# Fitting a minibinder to a streptococcal DHH family phosphoesterase

The starting design is a 90-residue minibinder that lays a helix across its target, a DHH family phosphoesterase from Streptococcus, and pairs a strand with one of the target's own. All structures and binding effects described here come from computation, not measurement.

Target sequence: DVALAESYAIVSAQGKIDIVKAWAIFVEQADGSYRVRMRSKEKVINGIAKRHDGGGHPLASGANSASLEENQTIYQELIAVCQGNENF

Starting design: MSKEKIIEEIEEFLIELEKDLADFLKKNYKKDDDDKPVKVEAFIVLEDPKDEKSIRIQITAKANKKKGLSKLVKEMLKKVKKQIIEAMEQ

Backbone model:
């Protein structure tokens, strides 16, 4: 019955901290996969969700990820969409 | 933007994140998984099209069902806020 919470932030940007564009939340499942929730303030992100066994509304979508490596891929796709470099 | 305004924006976002994370954790905890730790990651993109950088925030937590997920999320986000403020105060 031990709860352990560890958290940290990697602050890698000095620009427009005051503008939150998007976020993703990954929750590990019993089988080691992840349920994914994705949110965006402006850019359409449900195409990313469709690429990752999911879908939903353009600014609020869900996905499934098989691994930490896929989580990282989803994160990079989210960055690319927010930067205007990709449309999914 | 002043440092104080940036902190206010981060605080408002963390309130939104707390609610979103707690709701999502409740939705995704299954009865049979009650005794297992849950790894939670959150990536937050703060982006201006003219800025090539973003803030990536990783939150790793183990949850115990007896403590309640929303309380654990609140405790985690307090630590994240402190870390962000410390990183901003050079």
């Amino acid at each position: 019955d031990v709860a352990l919470a560890e958290s940290y932030a990697i602050v890698s940007a000095q620009g427009k901290i005051d503008i939150v564009k998007a976020w993703a939340i990954f929750v590990e499942q019993a089988d080691g996969s992840y349920r994914v929730r994705m949110r965006s303030k402006e850019k359409v992100i449900n195409g990313i969700a469709k690429r990752h066994d999911g879908g939903g509304h353009p600014l609020a979508s869900g996905a499934n990820s098989a691994s930490l490596e896929e989580n990282q891929t989803i994160y990079q796709e989210l960055i690319a969409v927010c930067q205007g470099n990709e449309n999914f | 933007m002043s440092k104080e305004k940036i902190i206010e924006e981060i605080e408002e976002f963390l309130i939104e994140l707390e609610k979103d994370l707690a709701d999502f954790l409740k939705k995704n905890y299954k009865k049979d998984d009650d005794d297992k730790p849950v790894k939670v990651e959150a990536f937050i993109v703060l982006e201006d099209p003219k800025d090539e950088k973003s803030i990536r925030i990783q939150i790793t937590a183990k949850a115990n069902k007896k403590k309640g997920l929303s309380k654990l999320v609140k405790e985690m986000l307090k630590k994240v806020k402190k870390q962000i403020i410390e990183a901003m105060e050079q």

Target residues are always marked as such; all others belong to the binder. On the first helix, F13 and F24 cover hydrophobic patches, while D20 forms salt bridges with target R37 and R39. The first strand, from K39 to E47, makes backbone hydrogen bonds along the target between E28 and I19. The second strand and second helix meet the target's N-terminal stretch.

Each mutant is compared with the parent sequence, meaning the best design so far.

## The first helix and its neighbours

E9, on the first helix, only grazes target D18. How would you characterise the impact of E9Q on the bound state?

The bound state is predicted to be greatly stabilised, and E9Q is carried forward. The binder shifts, and Q9 hydrogen-bonds to the backbone of target I17 and I19 while resting against the latter. An amide can donate hydrogen bonds where a carboxylate cannot, and losing the charge probably also eases the approach to target D18.

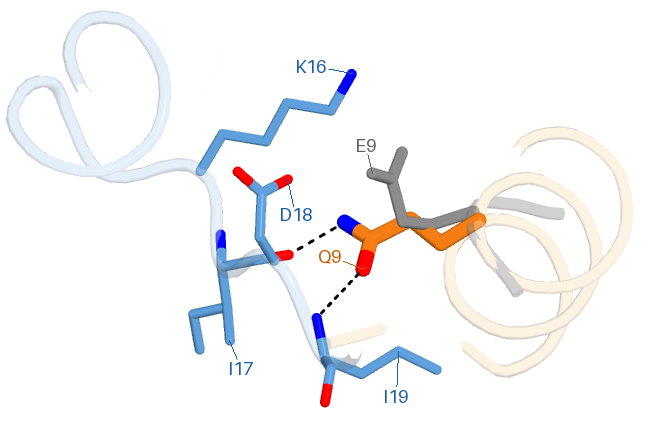
E9Q beside target K16, I17, D18 and I19, with the old binder laid onto the new pose, the old side chain gray, the new one orange and target residues blue. Each close-up shows one of several predicted models, with close polar atoms joined by dashes; the text follows the consensus of the predictions, so the two can differ.

L17, on the first helix, brushes target W23 and I25, and I84, on the second, just reaches target I19. Tighter or looser binding after L17I+I84F?

Much looser, by prediction. I17 meets target W23 and F84 meets target V11, but the binder moves, Q9 loses its hydrogen bonds and F13 leaves target V20. The new packing seems a poor exchange, though either substitution could be responsible.

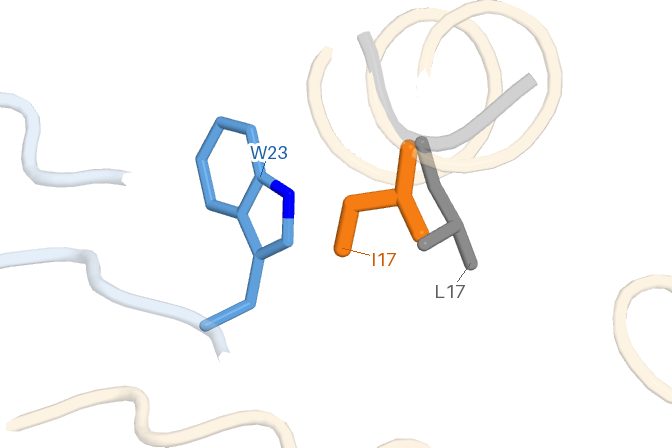
L17I near target W23, with the two poses overlaid.

F24 lies across target I25, V27, R35, V36 and R37. On the first strand, F43 pairs with the backbone of target A24 and leans on target F26 and Y75. Does F24A+F43V leave binding increased, decreased or unchanged?

Sharply decreased, in the model. A24 reaches only target R37, whereas V43 keeps the same partners, and the shifted pose breaks the Q9 hydrogen bonds. Losing the broad F24 ring is a plausible cause, but this pair does not isolate it.

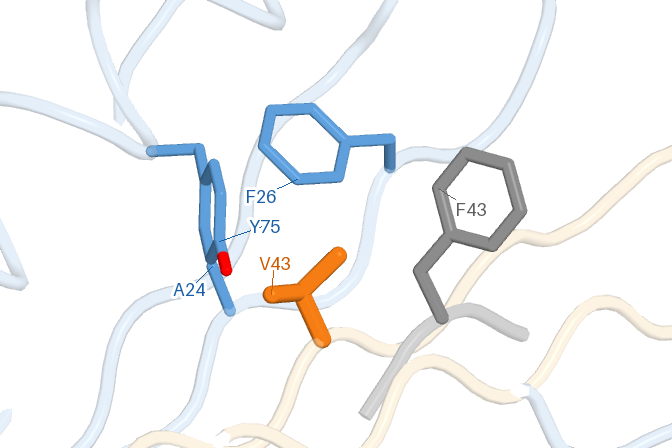
F43V with target A24, F26 and Y75, poses overlaid.

I6 makes only glancing contact with target I19, while F43 sits against target F26 and Y75. How does I6F+F43Y compare with the parent sequence in affinity?

It is predicted to fall far short. F6 finds target I17, but Y43 keeps only target F26, giving up target Y75 and the backbone bond to target A24. Q9 again loses its hydrogen bonds. Extra bulk at either position may push the binder out of place.

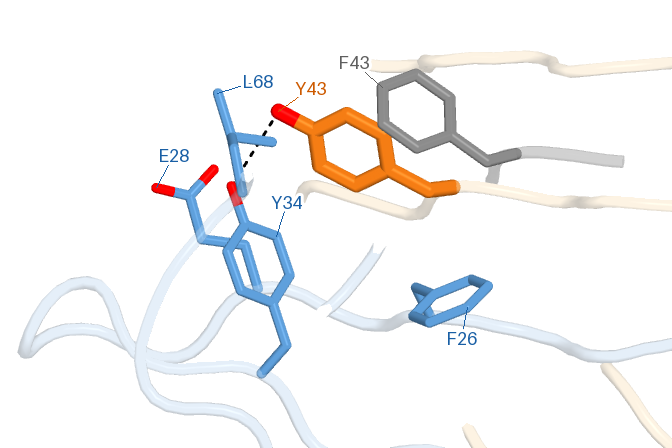
F43Y among target F26, E28, Y34 and L68, poses overlaid.

F13 rests on target V20 and W23. Is F13Y harmful or helpful?

Very harmful to predicted binding. In a shifted pose, Y13 touches target I19, V20 and K41 but leaves target W23, and the Q9 hydrogen bonds disappear. The added hydroxyl probably needs a more polar setting than the original ring occupies.

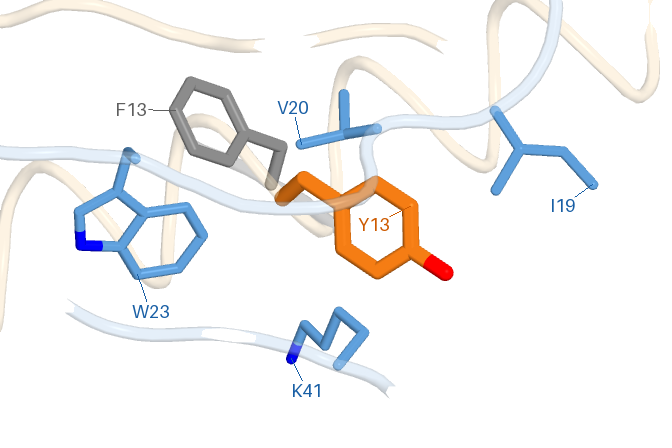
F13Y with target I19, V20, W23 and K41, poses overlaid.

F24 spans target I25 and V27 and the neighbouring target strand from R35 to R37. What does F24Y do to the bound state?

The modelled bound state is destabilised. Y24 retains only target V27 and R35. As the binder shifts, E12 and E16 gain salt bridges to target K41 and R39 respectively, but Q9 loses its hydrogen bonds. This patch appears to prefer a ring without a polar tip.

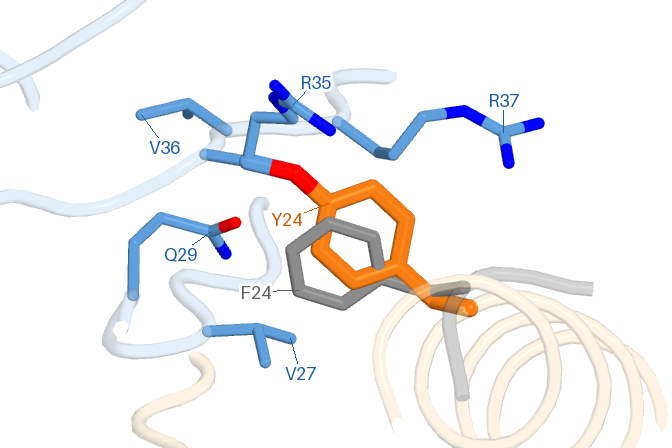
F24Y with target V27, Q29, R35, V36 and R37, poses overlaid.

## The strands and the helix flank

E41 pairs its backbone with target F26 and also lies against that residue. Is binding tighter or looser after E41N?

Far looser, as computed. N41 keeps the backbone bond but loses the packing, and the altered pose removes the hydrogen bonds of Q9 and the one from N28 to target R35. Asparagine may be too short to offer the target ring much nonpolar surface.

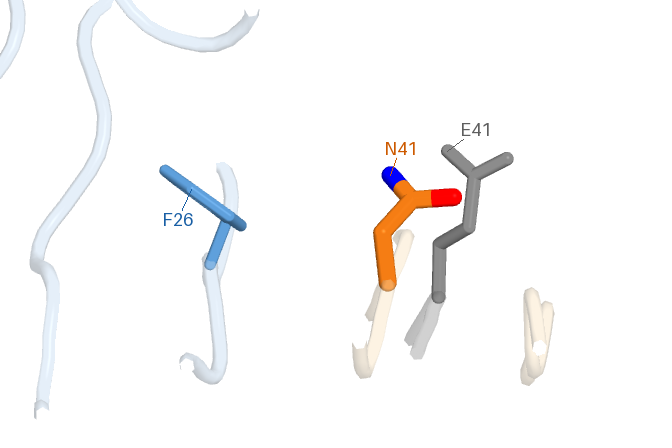
E41N beside target F26, poses overlaid.

S54, on the second strand, has no lasting contact with the target. Would you classify binding after S54I as increased, decreased or unchanged?

Predicted binding is increased, and S54I joins the parent sequence. I54 settles against target Q83. Elsewhere, E47 gains a salt bridge to target K21 and P49 meets target I19, although V40 and I44 lose some packing. The larger, nonpolar side chain probably reaches a part of the target helix that serine leaves uncovered.

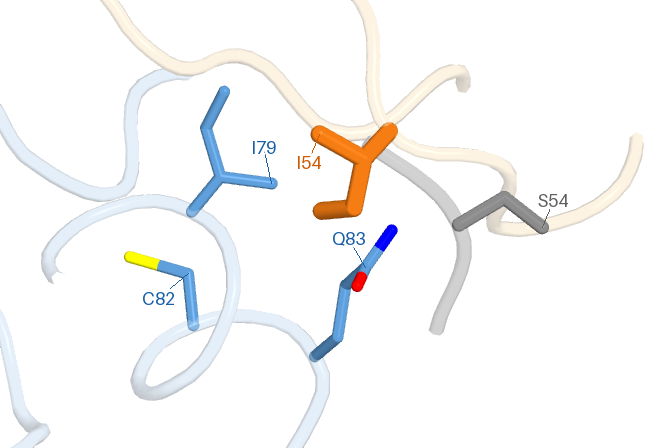
S54I near target I79, C82 and Q83.

A42, on the first strand, scarcely reaches target A24. How does the affinity of A42W compare with that of the parent sequence?

It falls short in the prediction. W42 lies against target I25, while L17 and V40 gain contact with target W23 and V27 respectively. These contacts do not explain the decline, a reminder that added packing need not improve a design.

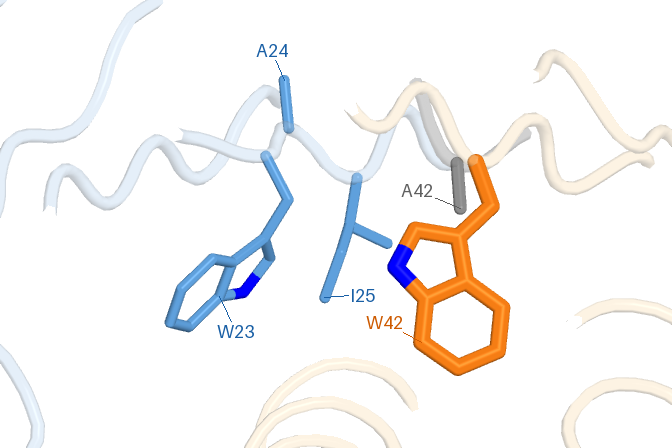
A42W with target W23, A24 and I25.

On the first helix, E8 has no regular partner, while E16 touches target W23 and forms a salt bridge with target K41. Is E8Y+E16Y harmful or helpful?

Neither, apparently: predicted binding is about the same, and the parent sequence stays. Y8 skims target K16, and Y16 holds no persistent contact. Gains by Q9 and E12 around target I17 and D18 may offset the missing salt bridge.

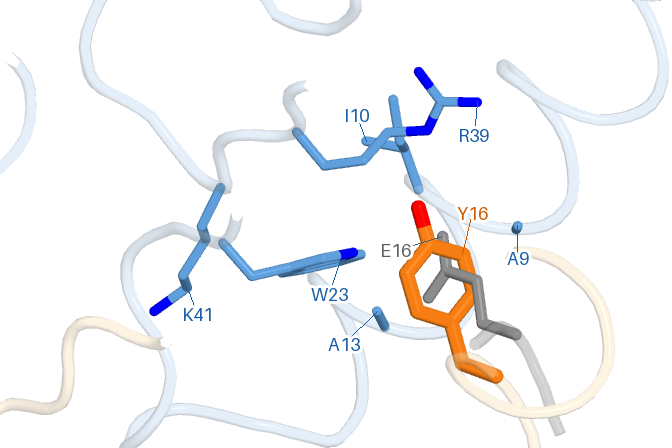
E16Y with nearby target residues, including W23, R39 and K41.

K39 pairs with the backbone of target E28 and rests against it, while V40 lightly touches target I25, F26 and V27. How does K39R+V40R affect the bound state?

It is strongly destabilised in the model. R39 keeps the pairing and adds target L68, and R40 meets target V27, but the pose moves and P49 leaves target I19. A charge beside hydrophobic residues may be costly, though neither arginine is tested alone.

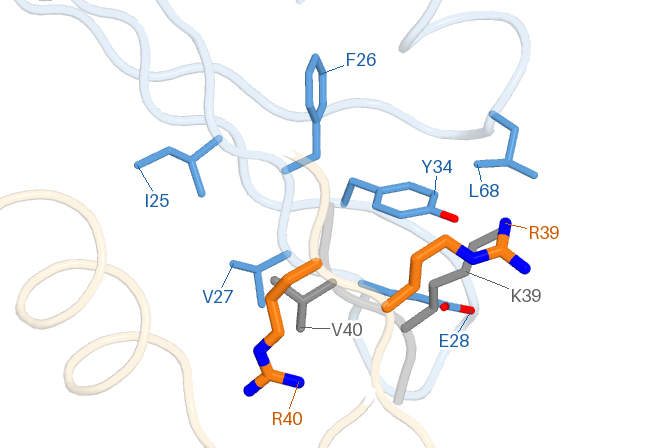
K39R+V40R with target I25, F26, V27, E28, Y34 and L68.

D20 hydrogen-bonds to target W23 and forms salt bridges with target R37 and R39, while K39 lies along target E28. Tighter or looser after D20I+K39W?

Predicted binding is far looser. The model cannot place this binder reliably, so no new contacts can be described. Depriving the target arginines of an acidic partner is a likely cost, but the bulky tryptophan could also contribute.

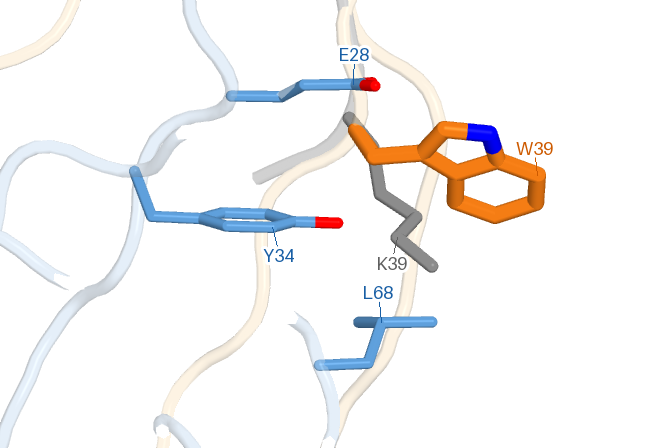
K39W with target E28, Y34 and L68.

V38 touches target E28, and E41 lies against target F26. Is binding increased, decreased or unchanged with V38R+E41M?

Increased, by prediction, and both substitutions are kept. R38 extends along target E28, Q29 and A30. M41 preserves the backbone bond and nestles among target F26, Y34 and L68. Methionine's long, nonpolar chain plausibly suits this cluster, consistent with the poor showing of the shorter asparagine, but the credit cannot be divided between the two substitutions.

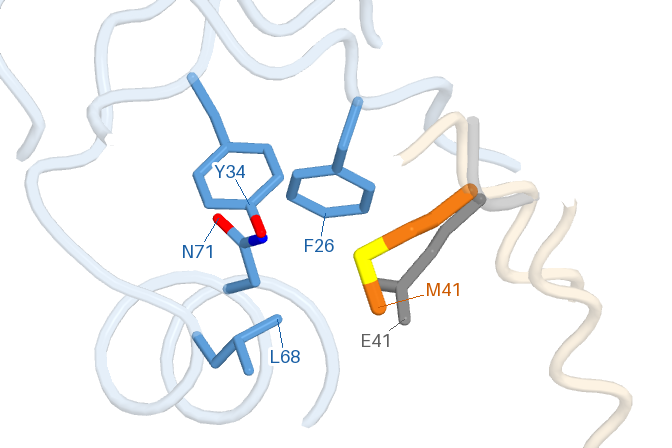
E41M among target F26, Y34, L68 and N71.

## The loops and the arginine patch

L46 presses against target loop residues I19 and V20. How does L46V compare with the parent sequence in affinity?

The two match closely in the prediction, so leucine stays. V46 only brushes those residues, while V45 gains contact with target A22. Leucine's full reach seems dispensable here.

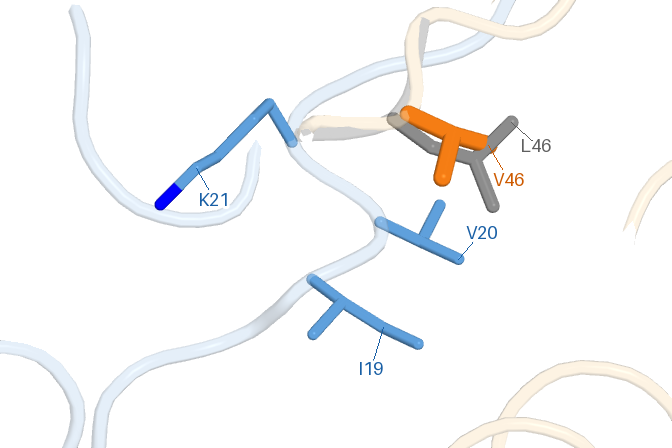
L46V beside target I19, V20 and K21.

D32 sits in a binder loop without a steady partner on the target. Is D32N harmful or helpful?

Neither, according to the model, and it is not adopted. N32 is equally unengaged, which probably explains why removing the charge matters little.

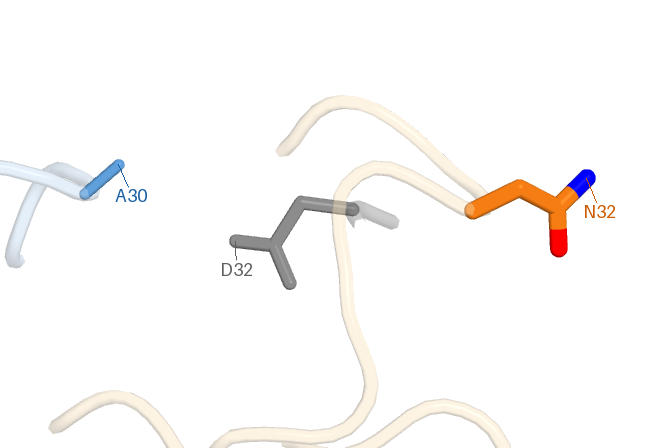
D32N near target A30.

D20 engages target W23, I25, R37 and R39, whereas the loop residue G68 has no lasting contact. What impact does D20E+G68P have on the bound state?

The computed bound state is about as stable as before, and the parent sequence stands. E20 keeps the salt bridges, though it now rests on target W23 without the hydrogen bond, and P68 stays unengaged. Negative charge may matter more at position 20 than exact length.

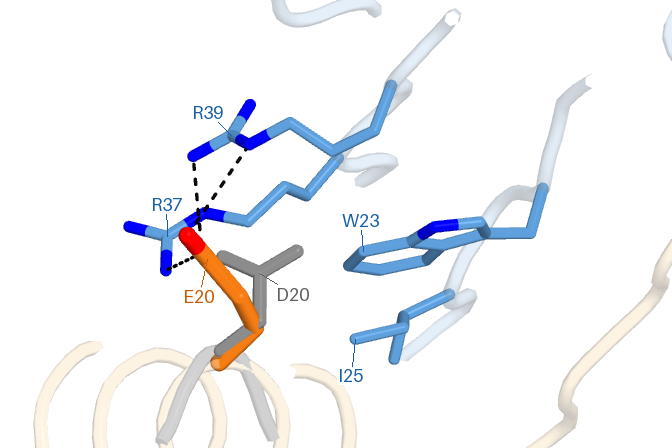
D20E with target W23, I25, R37 and R39.

D35 is another loop residue with no consistent target contact. Tighter or looser after D35V?

Neither, really, in the prediction, so aspartate remains. V35 finds no partner either, and although R38 loses touch with target A30, position 35 appears to lie outside the interface.

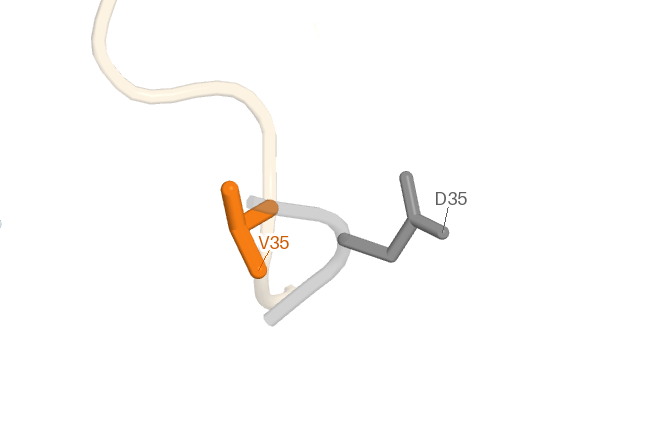
D35V, with no target residue close enough to be drawn.

## The whole interface

The best design overall is E9Q+V38R+E41M+S54I. It is predicted to bind far better than the starting design, with a confidently modelled interface.

Final design: MSKEKIIEQIEEFLIELEKDLADFLKKNYKKDDDDKPRKVMAFIVLEDPKDEKIIRIQITAKANKKKGLSKLVKEMLKKVKKQIIEAMEQ

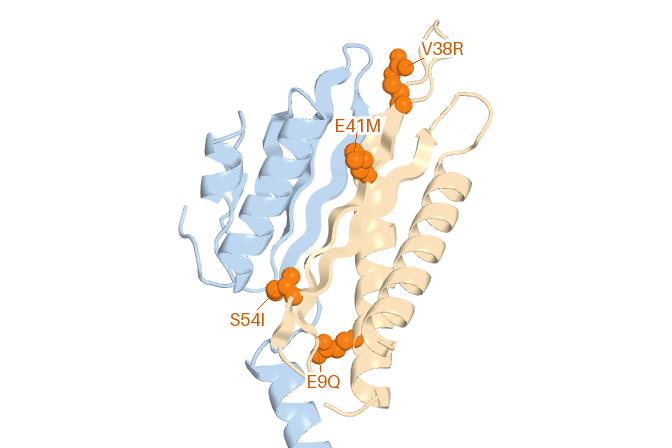
The final complex, with the target pale blue, the binder pale orange and side chains that differ from the start shown as orange spheres.

On the first helix, the predictions favour glutamine at position 9, hydrogen-bonding to the backbone of target I17 and I19. Many of the poorer mutants lose these bonds when a substitution elsewhere shifts the pose. They also favour phenylalanine over tyrosine at 13 and 24, and probably an acid at 20, facing target R37 and R39.

On the strands, they favour intact backbone pairing from 39 to 47, with nonpolar side chains reaching the target's helices: methionine at 41, isoleucine at 54, and the retained F43 and V45. Arginine at 38 is supported only in combination with M41.

The predictions argue against shortening 41 to asparagine or enlarging 42 to tryptophan. They also disfavour L17I+I84F, F24A+F43V, I6F+F43Y, K39R+V40R and D20I+K39W, each judged as a pair. The substitutions tried at 8, 16 and 46, and at loop positions 32, 35 and 68, leave predicted binding about the same.